The binder covers a patch of Dscam2 (Down syndrome cell adhesion molecule-like protein, here from Araneoidea spiders) where strands meet loops. The strands offer arginine, threonine and leucine side chains, while the neighboring loops mix charged residues with glycine and proline.

Target sequence: MSSIGITLFNFILTFYLTGTCDINRKDARGPVFRMEPPSRVEFSNNSGSELRCSADGYPQPRLTWLTREGTPARDVPGLRYTRSDGTLVFSPFPRSEYRQDIHDAVYQCSASNPAGTILSREVHVRGGMDFIC

Starting antibody Fv: VH: QVQLVQSGAELKKPGASVKLSCKASGYTSKRQLISWVKQATGQGLEWIGEISIYGSPTYYNEKFKGRATLTADKSTSTAYMELRSLRSEDSAVYFCARITVDGELDIWGTGTTVTVSS VL: DIQMTQSPSSLSASVGDRVTITCKASDHVNNHVAWYQQKPGQAPRLLISGYGYLQTGVPSRFSGSGTGKDYTLTISSLQPEDFATYYCQQHKRLPATFGGGTKVEIK

Here is the predicted structure of the unmutated complex.
């Protein structure tokens, strides 16, 4: 679709018969998860792990990982961080740096845009498990 | 509709303690998070710490750790900040603010002025 | 700790001017940057949340942009009610540090 056609469609169709110019409000579509993390994840301190989350919507939803208390899962250097694509990463770590509030905790992915906010299933994380195979 | 109502101004002497309150009113979720922010007269904003209304976990700026204590009472939806061993540089307006799920401070209390003078 | 270096610390401008305020983070914050407006005697007000999203009731003349470490607040046509102090904040990592502020004054 051409740039002129899309611009005309977005502005003129927003103006057509509806009487409103707020294209963002009319065209917003609430988030829907494309991928939710599994409900349980176990990993060793030597391996670390990743939790993936993705959502579709318009505008493109913002992804945020939450702890059980609803706090954004902030970066903790050397232990936990989020990538630009929204992946929550648990770094490999020495056992002396184990933290229960990070490595034995519940997480949830939040996807948000102007049309709404949705939450993924809860993810029960248990990191620092010995690998037994 | 959600408002953060902060306790009134405090006048204290050096070495005393102060306990400030921040009550969430209106409809609130069980996962409400409160941040505390200091602003000395004519100065910028300084993040002190944050707490869940459930009272845990609590996070502190290292600058305030050891003198500041954050607590909460989930039955009254009230967060508290206690600051001990007050000094003149603790004179400031102390704000509480609600933390969104994305980490921004979207609703602010009006602030509590603390004045520490000899 | 992630430091937010905000500039300029103050500026003078006339109604109708385009105003640009910048914040540089000492580490990558991946658009976990918020912008606040504060008028004298008032609490700060959230203007722009992460990824440049305007808060409800904030005029469209305000915009936020940036990536990685470098973030910008722009006021496209300054209005009388926009004379205030502006703060950036990163919330990628605790402590959720603020920039030093930018006081926007009438010329």
């Amino acid at each position: 679709m051409s740039s002129i056609g899309i611009t005309l469609f977005n502005f003129i169709l927003t103006f057509y018969l509806t009487g409103t110019c707020d294209i963002n409000r009319k065209d917003a579509r609430g988030p829907v998860f494309r991928m939710e993390p599994p409900s349980r994840v176990e990993f060793s301190n030597n391996s670390g792990s990743e939790l993936r989350c993705s959502a579709d919507g318009y505008p493109q939803p913002r992804l945020t990982w939450l702890t059980r208390e609803g706090t954004p899962a902030r970066d903790v250097p050397g232990l936990r961080y989020t990538r630009s694509d929204g992946t929550l990463v648990f770094s490999p770590f020495p056992r002396s740096e184990y933290r229960q509030d990070i490595h034995d905790a519940v997480y949830q992915c939040s996807a948000s845009n102007p049309a709404g906010t949705i939450l993924s299933r809860e993810v029960h994380v248990r990191g620092g498990m010995d690998f037994i195979c | 509709q959600v408002q953060l109502v902060q306790s009134g101004a405090e006048l204290k002497k050096p070495g005393a303690s102060v306990k400030l309150s921040c009550k969430a009113s209106g409809y609130t979720s069980k996962r409400q998070l409160i941040s505390w922010v200091k602003q000395a007269t004519g100065q910028g904003l300084e993040w002190i710490g944050e707490i869940s209304i459930y009272g845990s976990p609590t996070y502190y700026n290292e600058k305030f750790k050891g003198r500041a204590t954050l607590t909460a009472d989930k039955s009254t939806s009230t967060a508290y900040m206690e600051l001990r061993s007050l000094r003149s540089e603790d004179s400031a307006v102390y704000f509480c603010a609600r933390i969104t799920v994305d980490g921004e401070l979207d609703i602010w209390g009006t602030g509590t002025t603390v004045t520490v003078s000899s | 700790d992630i430091q937010m270096t905000q500039s300029p610390s103050s500026l003078s401008a006339s109604v109708g001017d385009r105003v640009t305020i910048t914040c540089k983070a000492s580490d990558h914050v991946n658009n976990h940057v918020a912008w606040y407006q504060q008028k004298p005697g008032q609490a700060p007000r959230l203007l722009i949340s992460g990824y440049g999203y305007l808060q409800t009731g904030v005029p469209s003349r305000f915009s936020g942009s940036g990536t990685g470490k470098d973030y910008t607040l722009t006021i496209s046509s300054l209005q009388p009610e926009d004379f205030a102090t502006y703060y950036c904040q990163q919330h990628k990592r605790l402590p959720a540090t603020f920039g030093g502020g930018t006081k926007v004054e009438i010329k």

Every structure and binding outcome here is a prediction, with no laboratory measurement behind it. Binder residues are marked heavy or light and numbered sequentially along each chain, not by an antibody scheme. Each trial mutates the template, meaning the best design so far, and is compared with it.

For binding to the target, is light L94E an upgrade or a downgrade? Prediction: a downgrade. In CDR-L3, the leucine rests against target R74. Glutamate gives that up for a salt bridge with target R99 and a backbone hydrogen bond with target D75. Light H91 also loses its hydrogen bond to target R74, and heavy R31 its packing against target G70. The new polar contacts apparently cannot repay these losses.

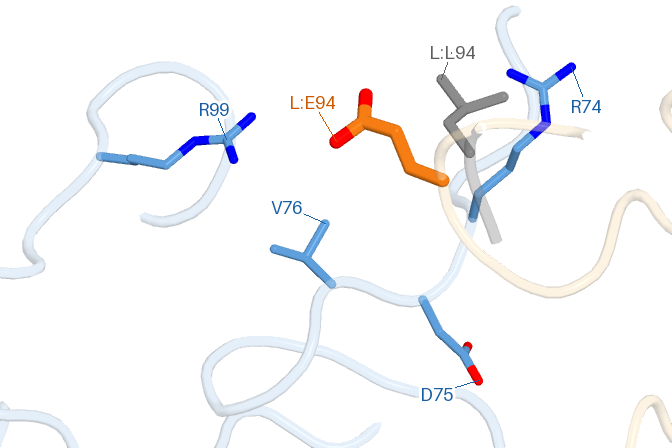
Light L94E, with the old side chain in gray, the new one in orange, and target R74, D75, V76 and R99 in blue. Dashes in these pictures mark polar contacts in a single prediction; the discussion ignores those that don't recur across predictions.

Could heavy S52G/P57K cost the binder some of its grip? Prediction: no, the grip stays about the same. These CDR-H2 mutations remove contact with target E69, and the lysine forms a salt bridge with target D101 instead. The backbone of light G50 also lets go of target R62. Gains and losses may cancel, and the template is unchanged.

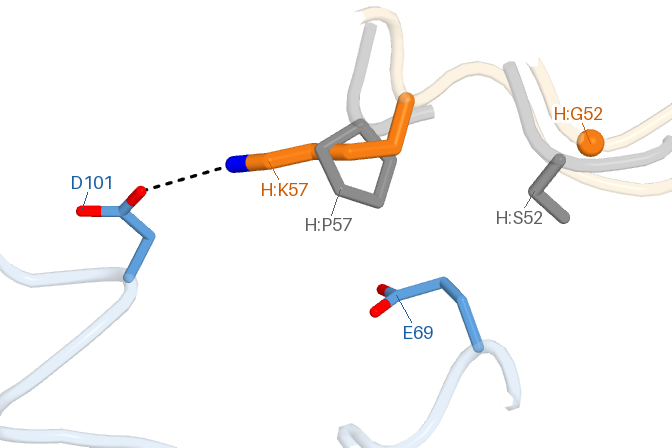
Heavy S52G/P57K with target E69 and D101.

Does heavy G103D with light R93Y reduce affinity? Prediction: yes, affinity seems to fall sharply. In the template, the CDR-H3 glycine grazes target P72 and R74, while light R93 lies against target D75 and P77. The variant cannot be placed reliably, so its contacts are unknown. There may be little room for a side chain at heavy 103, but either mutation could be responsible.

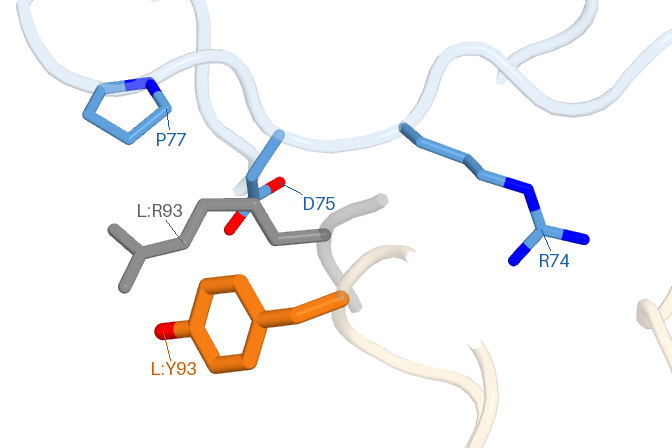
Light R93Y with target R74, D75 and P77.

Is binding enhanced by heavy R31Q/Y59T? Prediction: no, it is essentially unaltered. Heavy R31, in CDR-H1, contacts target G70 and hydrogen-bonds to target Q108, whereas glutamine only brushes target E69 and G70. In CDR-H2, threonine drops the tyrosine's faint contact with target T71. These contacts look dispensable, and the template stays.

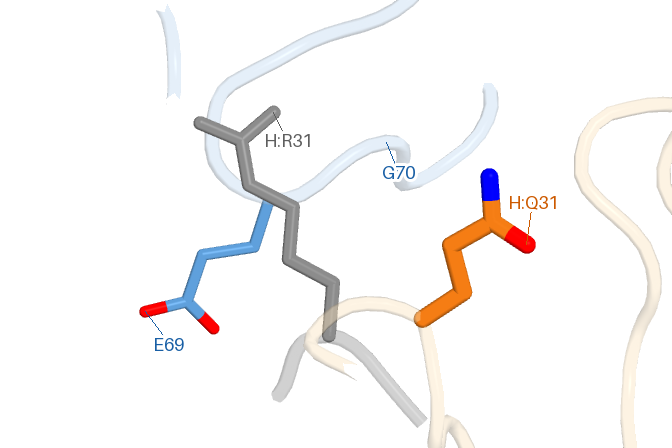
Heavy R31Q near target E69 and G70, with the old binder overlaid on the new pose.

What does light S49R do to affinity? Prediction: it leaves it about the same. This framework serine just reaches target R62, so arginine brings like charges close together. Heavy R31 also loses its hydrogen bond to target Q108. The contacts do not explain why this is tolerated, and the mutation is not kept.

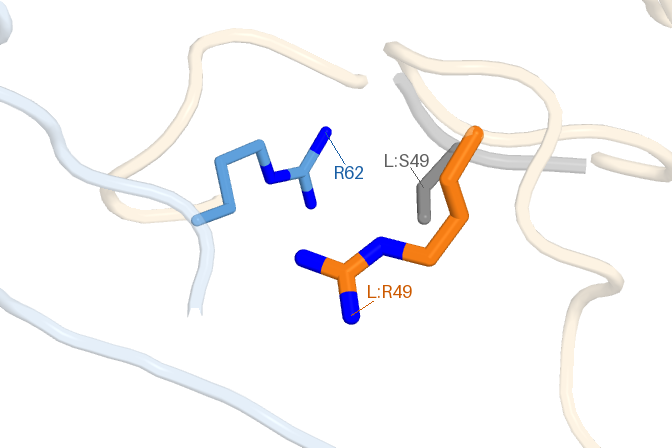
Light S49R with target R62.

Does heavy S56N/G103R compromise binding relative to the template? Prediction: yes, severely. Heavy S56, in CDR-H2, has only a glancing contact with target E69, and heavy G103 sits beside target P72 and R74. The variant has no dependable binding pose. Variants with either charge at heavy 103 now fare badly, which suggests crowding, although each carries a second mutation.

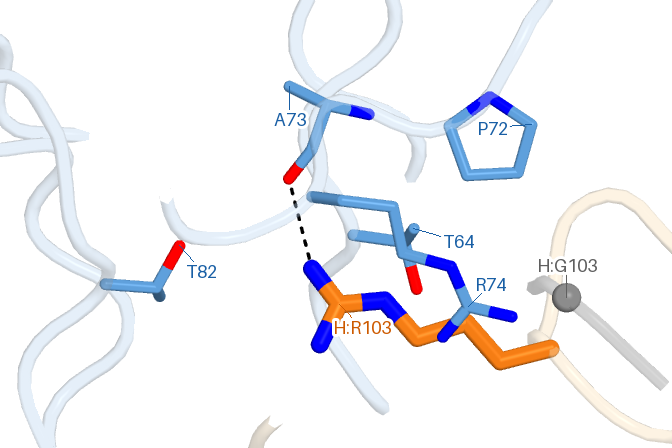
Heavy G103R with target T64, P72, A73, R74 and T82.

Is heavy D102H an upgrade or a downgrade for binding? Prediction: an upgrade. Like the aspartate, this CDR-H3 histidine leans on target R62 and hydrogen-bonds to target T64. Yet the salt bridge with target R62 disappears, as do hydrogen bonds from light G50 to target R62 and from light Y53 to the backbone of target Q60. A histidine ring can stack well against arginine, but the contacts alone do not explain the gain. Heavy D102H joins the template.

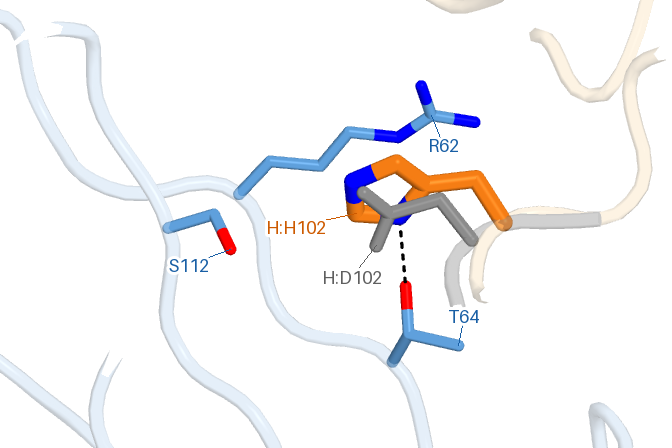
Heavy D102H with target R62, T64 and S112.

Could heavy R31L/G103D loosen the binder's grip? Prediction: yes, greatly. The mutations replace an arginine lying against target G70 and the glycine beside target P72 and R74, and no trustworthy pose emerges. Since heavy 31 tolerates glutamine in an earlier trial, suspicion again falls on losing the glycine, though leucine may contribute.

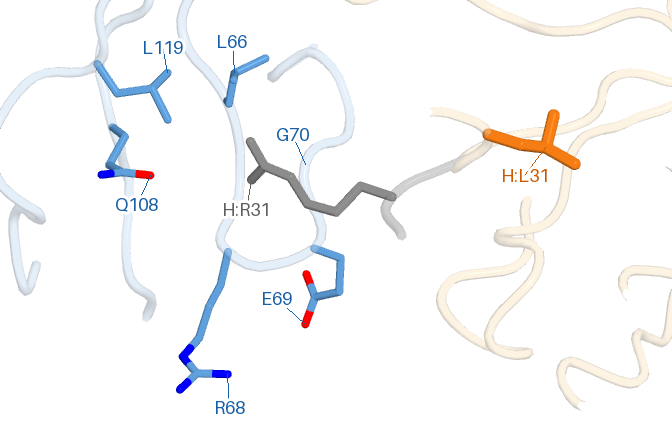
Heavy R31L, overlaid on the earlier design's pose, with target residues including E69, G70 and Q108.

Does light G50D/L94F reduce affinity? Prediction: yes, it seems to drop steeply. The CDR-L2 aspartate makes fuller contact with target R62 than glycine does, and phenylalanine takes over the leucine's place against target R74. Heavy H102 and light Y53 even gain contacts with target R62, and the tyrosine regains its bond to target Q60. Nothing in these contacts accounts for the drop, so a busier interface is not necessarily a better one.

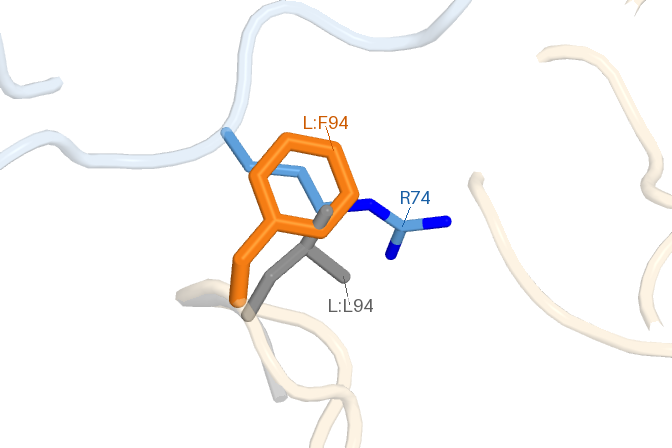
Light L94F with target R74.

Is binding enhanced by heavy E50D? Prediction: no, it is diminished. Both acids form a salt bridge from CDR-H2 to target R74. Aspartate is one carbon shorter, so it may reach the arginine with poorer geometry.

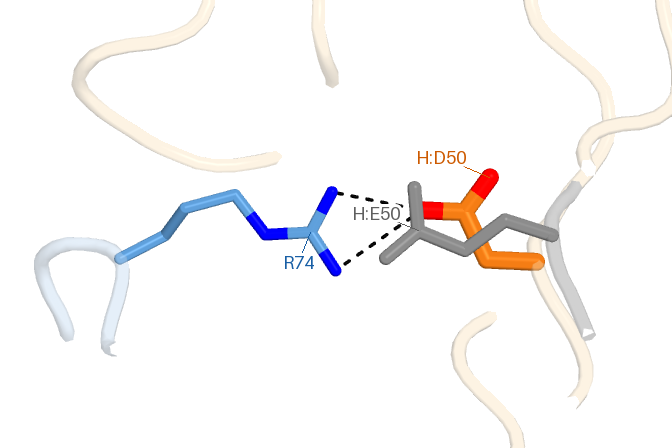
Heavy E50D with target R74.

What does heavy H102Q with light R93N do to affinity? Prediction: it lowers it substantially. Glutamine still rests on target R62 but lacks the hydrogen bond to target T64. Asparagine, much shorter than arginine, loses target P77 and only skims target D75. Neighboring light K92 also gives up a hydrogen bond to target T82. The damage could come from either site or both.

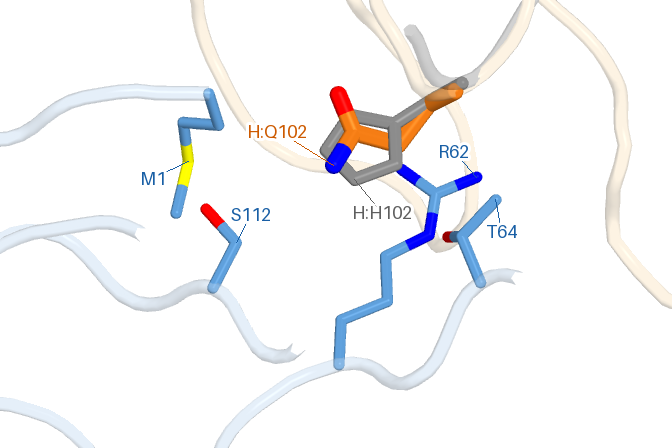
Heavy H102Q with target residues including R62, T64 and S112.

Does light K92Q compromise binding? Prediction: yes, it does. This CDR-L3 lysine forms a salt bridge with target D75 and hydrogen-bonds to both the side chain and backbone of target T82. Glutamine keeps the packing and backbone bond at target D75, but trades the salt bridge for a hydrogen bond and loses target T82. The lysine's charge and reach both appear useful.

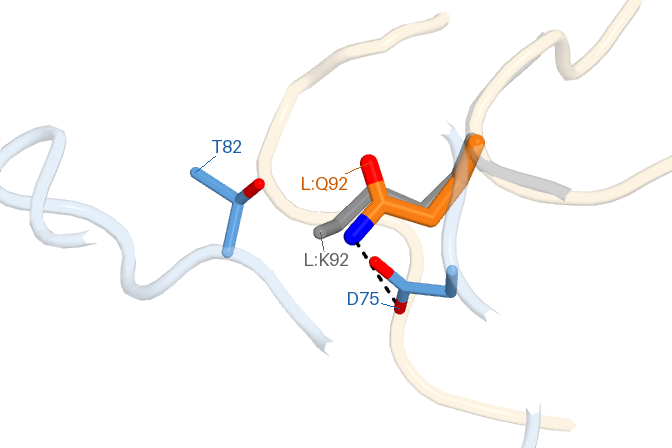
Light K92Q with target D75 and T82.

Is heavy E50W with light K92L an upgrade or a downgrade? Prediction: a large downgrade. Neither hydrophobic replacement can supply the original salt bridges to target R74 and D75, and the variant's position on the target is uncertain. Lost charge pairing is a likely cause, perhaps compounded by tryptophan's bulk.

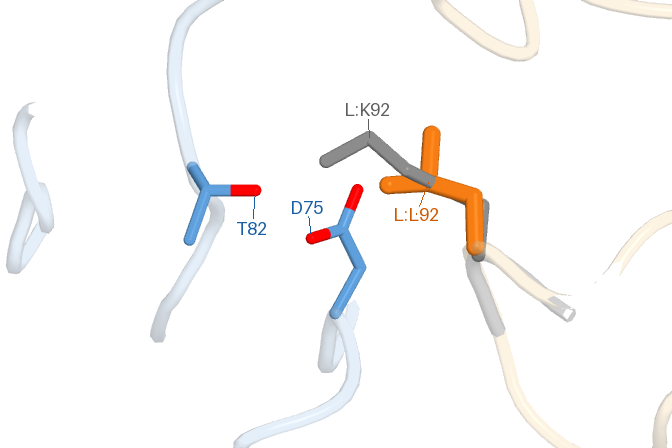
Light K92L, overlaid on the earlier design's pose, with target D75 and T82.

Could heavy Q32N/V101I cost the binder some of its grip? Prediction: no, the grip tightens. Heavy 32, in CDR-H1, makes no lasting target contact before or after. In CDR-H3, valine lightly touches target T64, L66 and P72, and isoleucine extends that touch to target S110, S112 and T117. Light Y53 also recovers its hydrogen bond to the backbone of target Q60. Better filling of the space over the strands is plausible, though the trial does not separate the mutations. Both are kept.

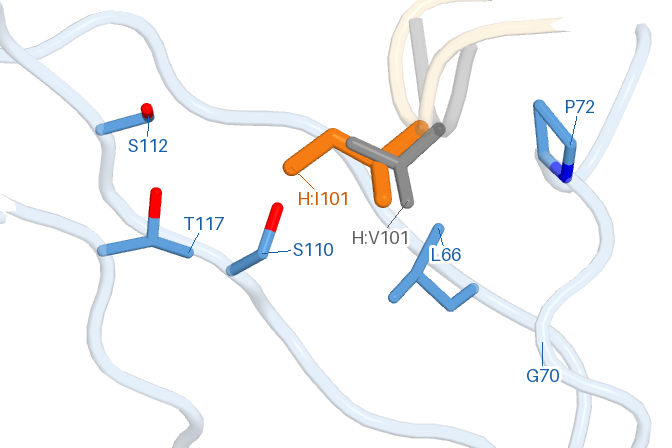
Heavy V101I with target L66, G70, P72, S110, S112 and T117.

The best design overall carries heavy Q32N/V101I/D102H. Its interface is modelled with confidence, and it is predicted to bind far better than the start.

Its sequence: VH: QVQLVQSGAELKKPGASVKLSCKASGYTSKRNLISWVKQATGQGLEWIGEISIYGSPTYYNEKFKGRATLTADKSTSTAYMELRSLRSEDSAVYFCARITIHGELDIWGTGTTVTVSS VL: DIQMTQSPSSLSASVGDRVTITCKASDHVNNHVAWYQQKPGQAPRLLISGYGYLQTGVPSRFSGSGTGKDYTLTISSLQPEDFATYYCQQHKRLPATFGGGTKVEIK

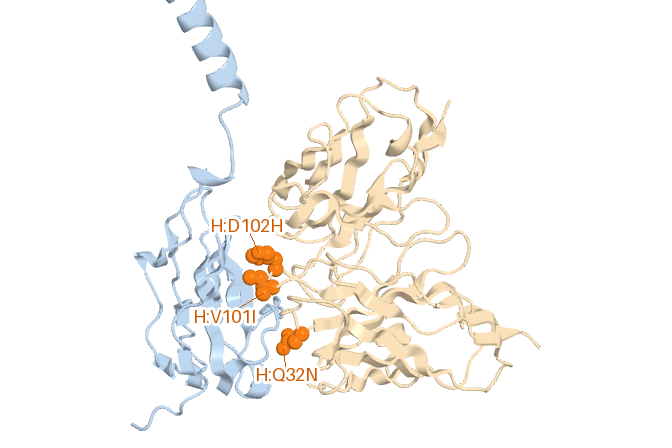
The final complex, with the target in pale blue, the binder in pale orange, and heavy Q32N/V101I/D102H as orange spheres.

What does this target want from a binder? Along its loop, the predictions favor long, complementary charges: glutamate at heavy 50 for target R74, and lysine at light 92 for target D75 and T82. Beside them, they favor leucine at light 94 against target R74 and, less certainly, arginine at light 93 across target D75 and P77. On the strands, they prefer histidine at heavy 102, meeting target R62 and T64, and probably isoleucine at heavy 101. Heavy E104 and light Y51 also engage target R62, but remain untested.

The predictions argue against shortening or neutralizing the loop's charged partners and against replacing light L94. Heavy 103 is safest left as glycine, since every paired mutation that gives it a side chain fares far worse.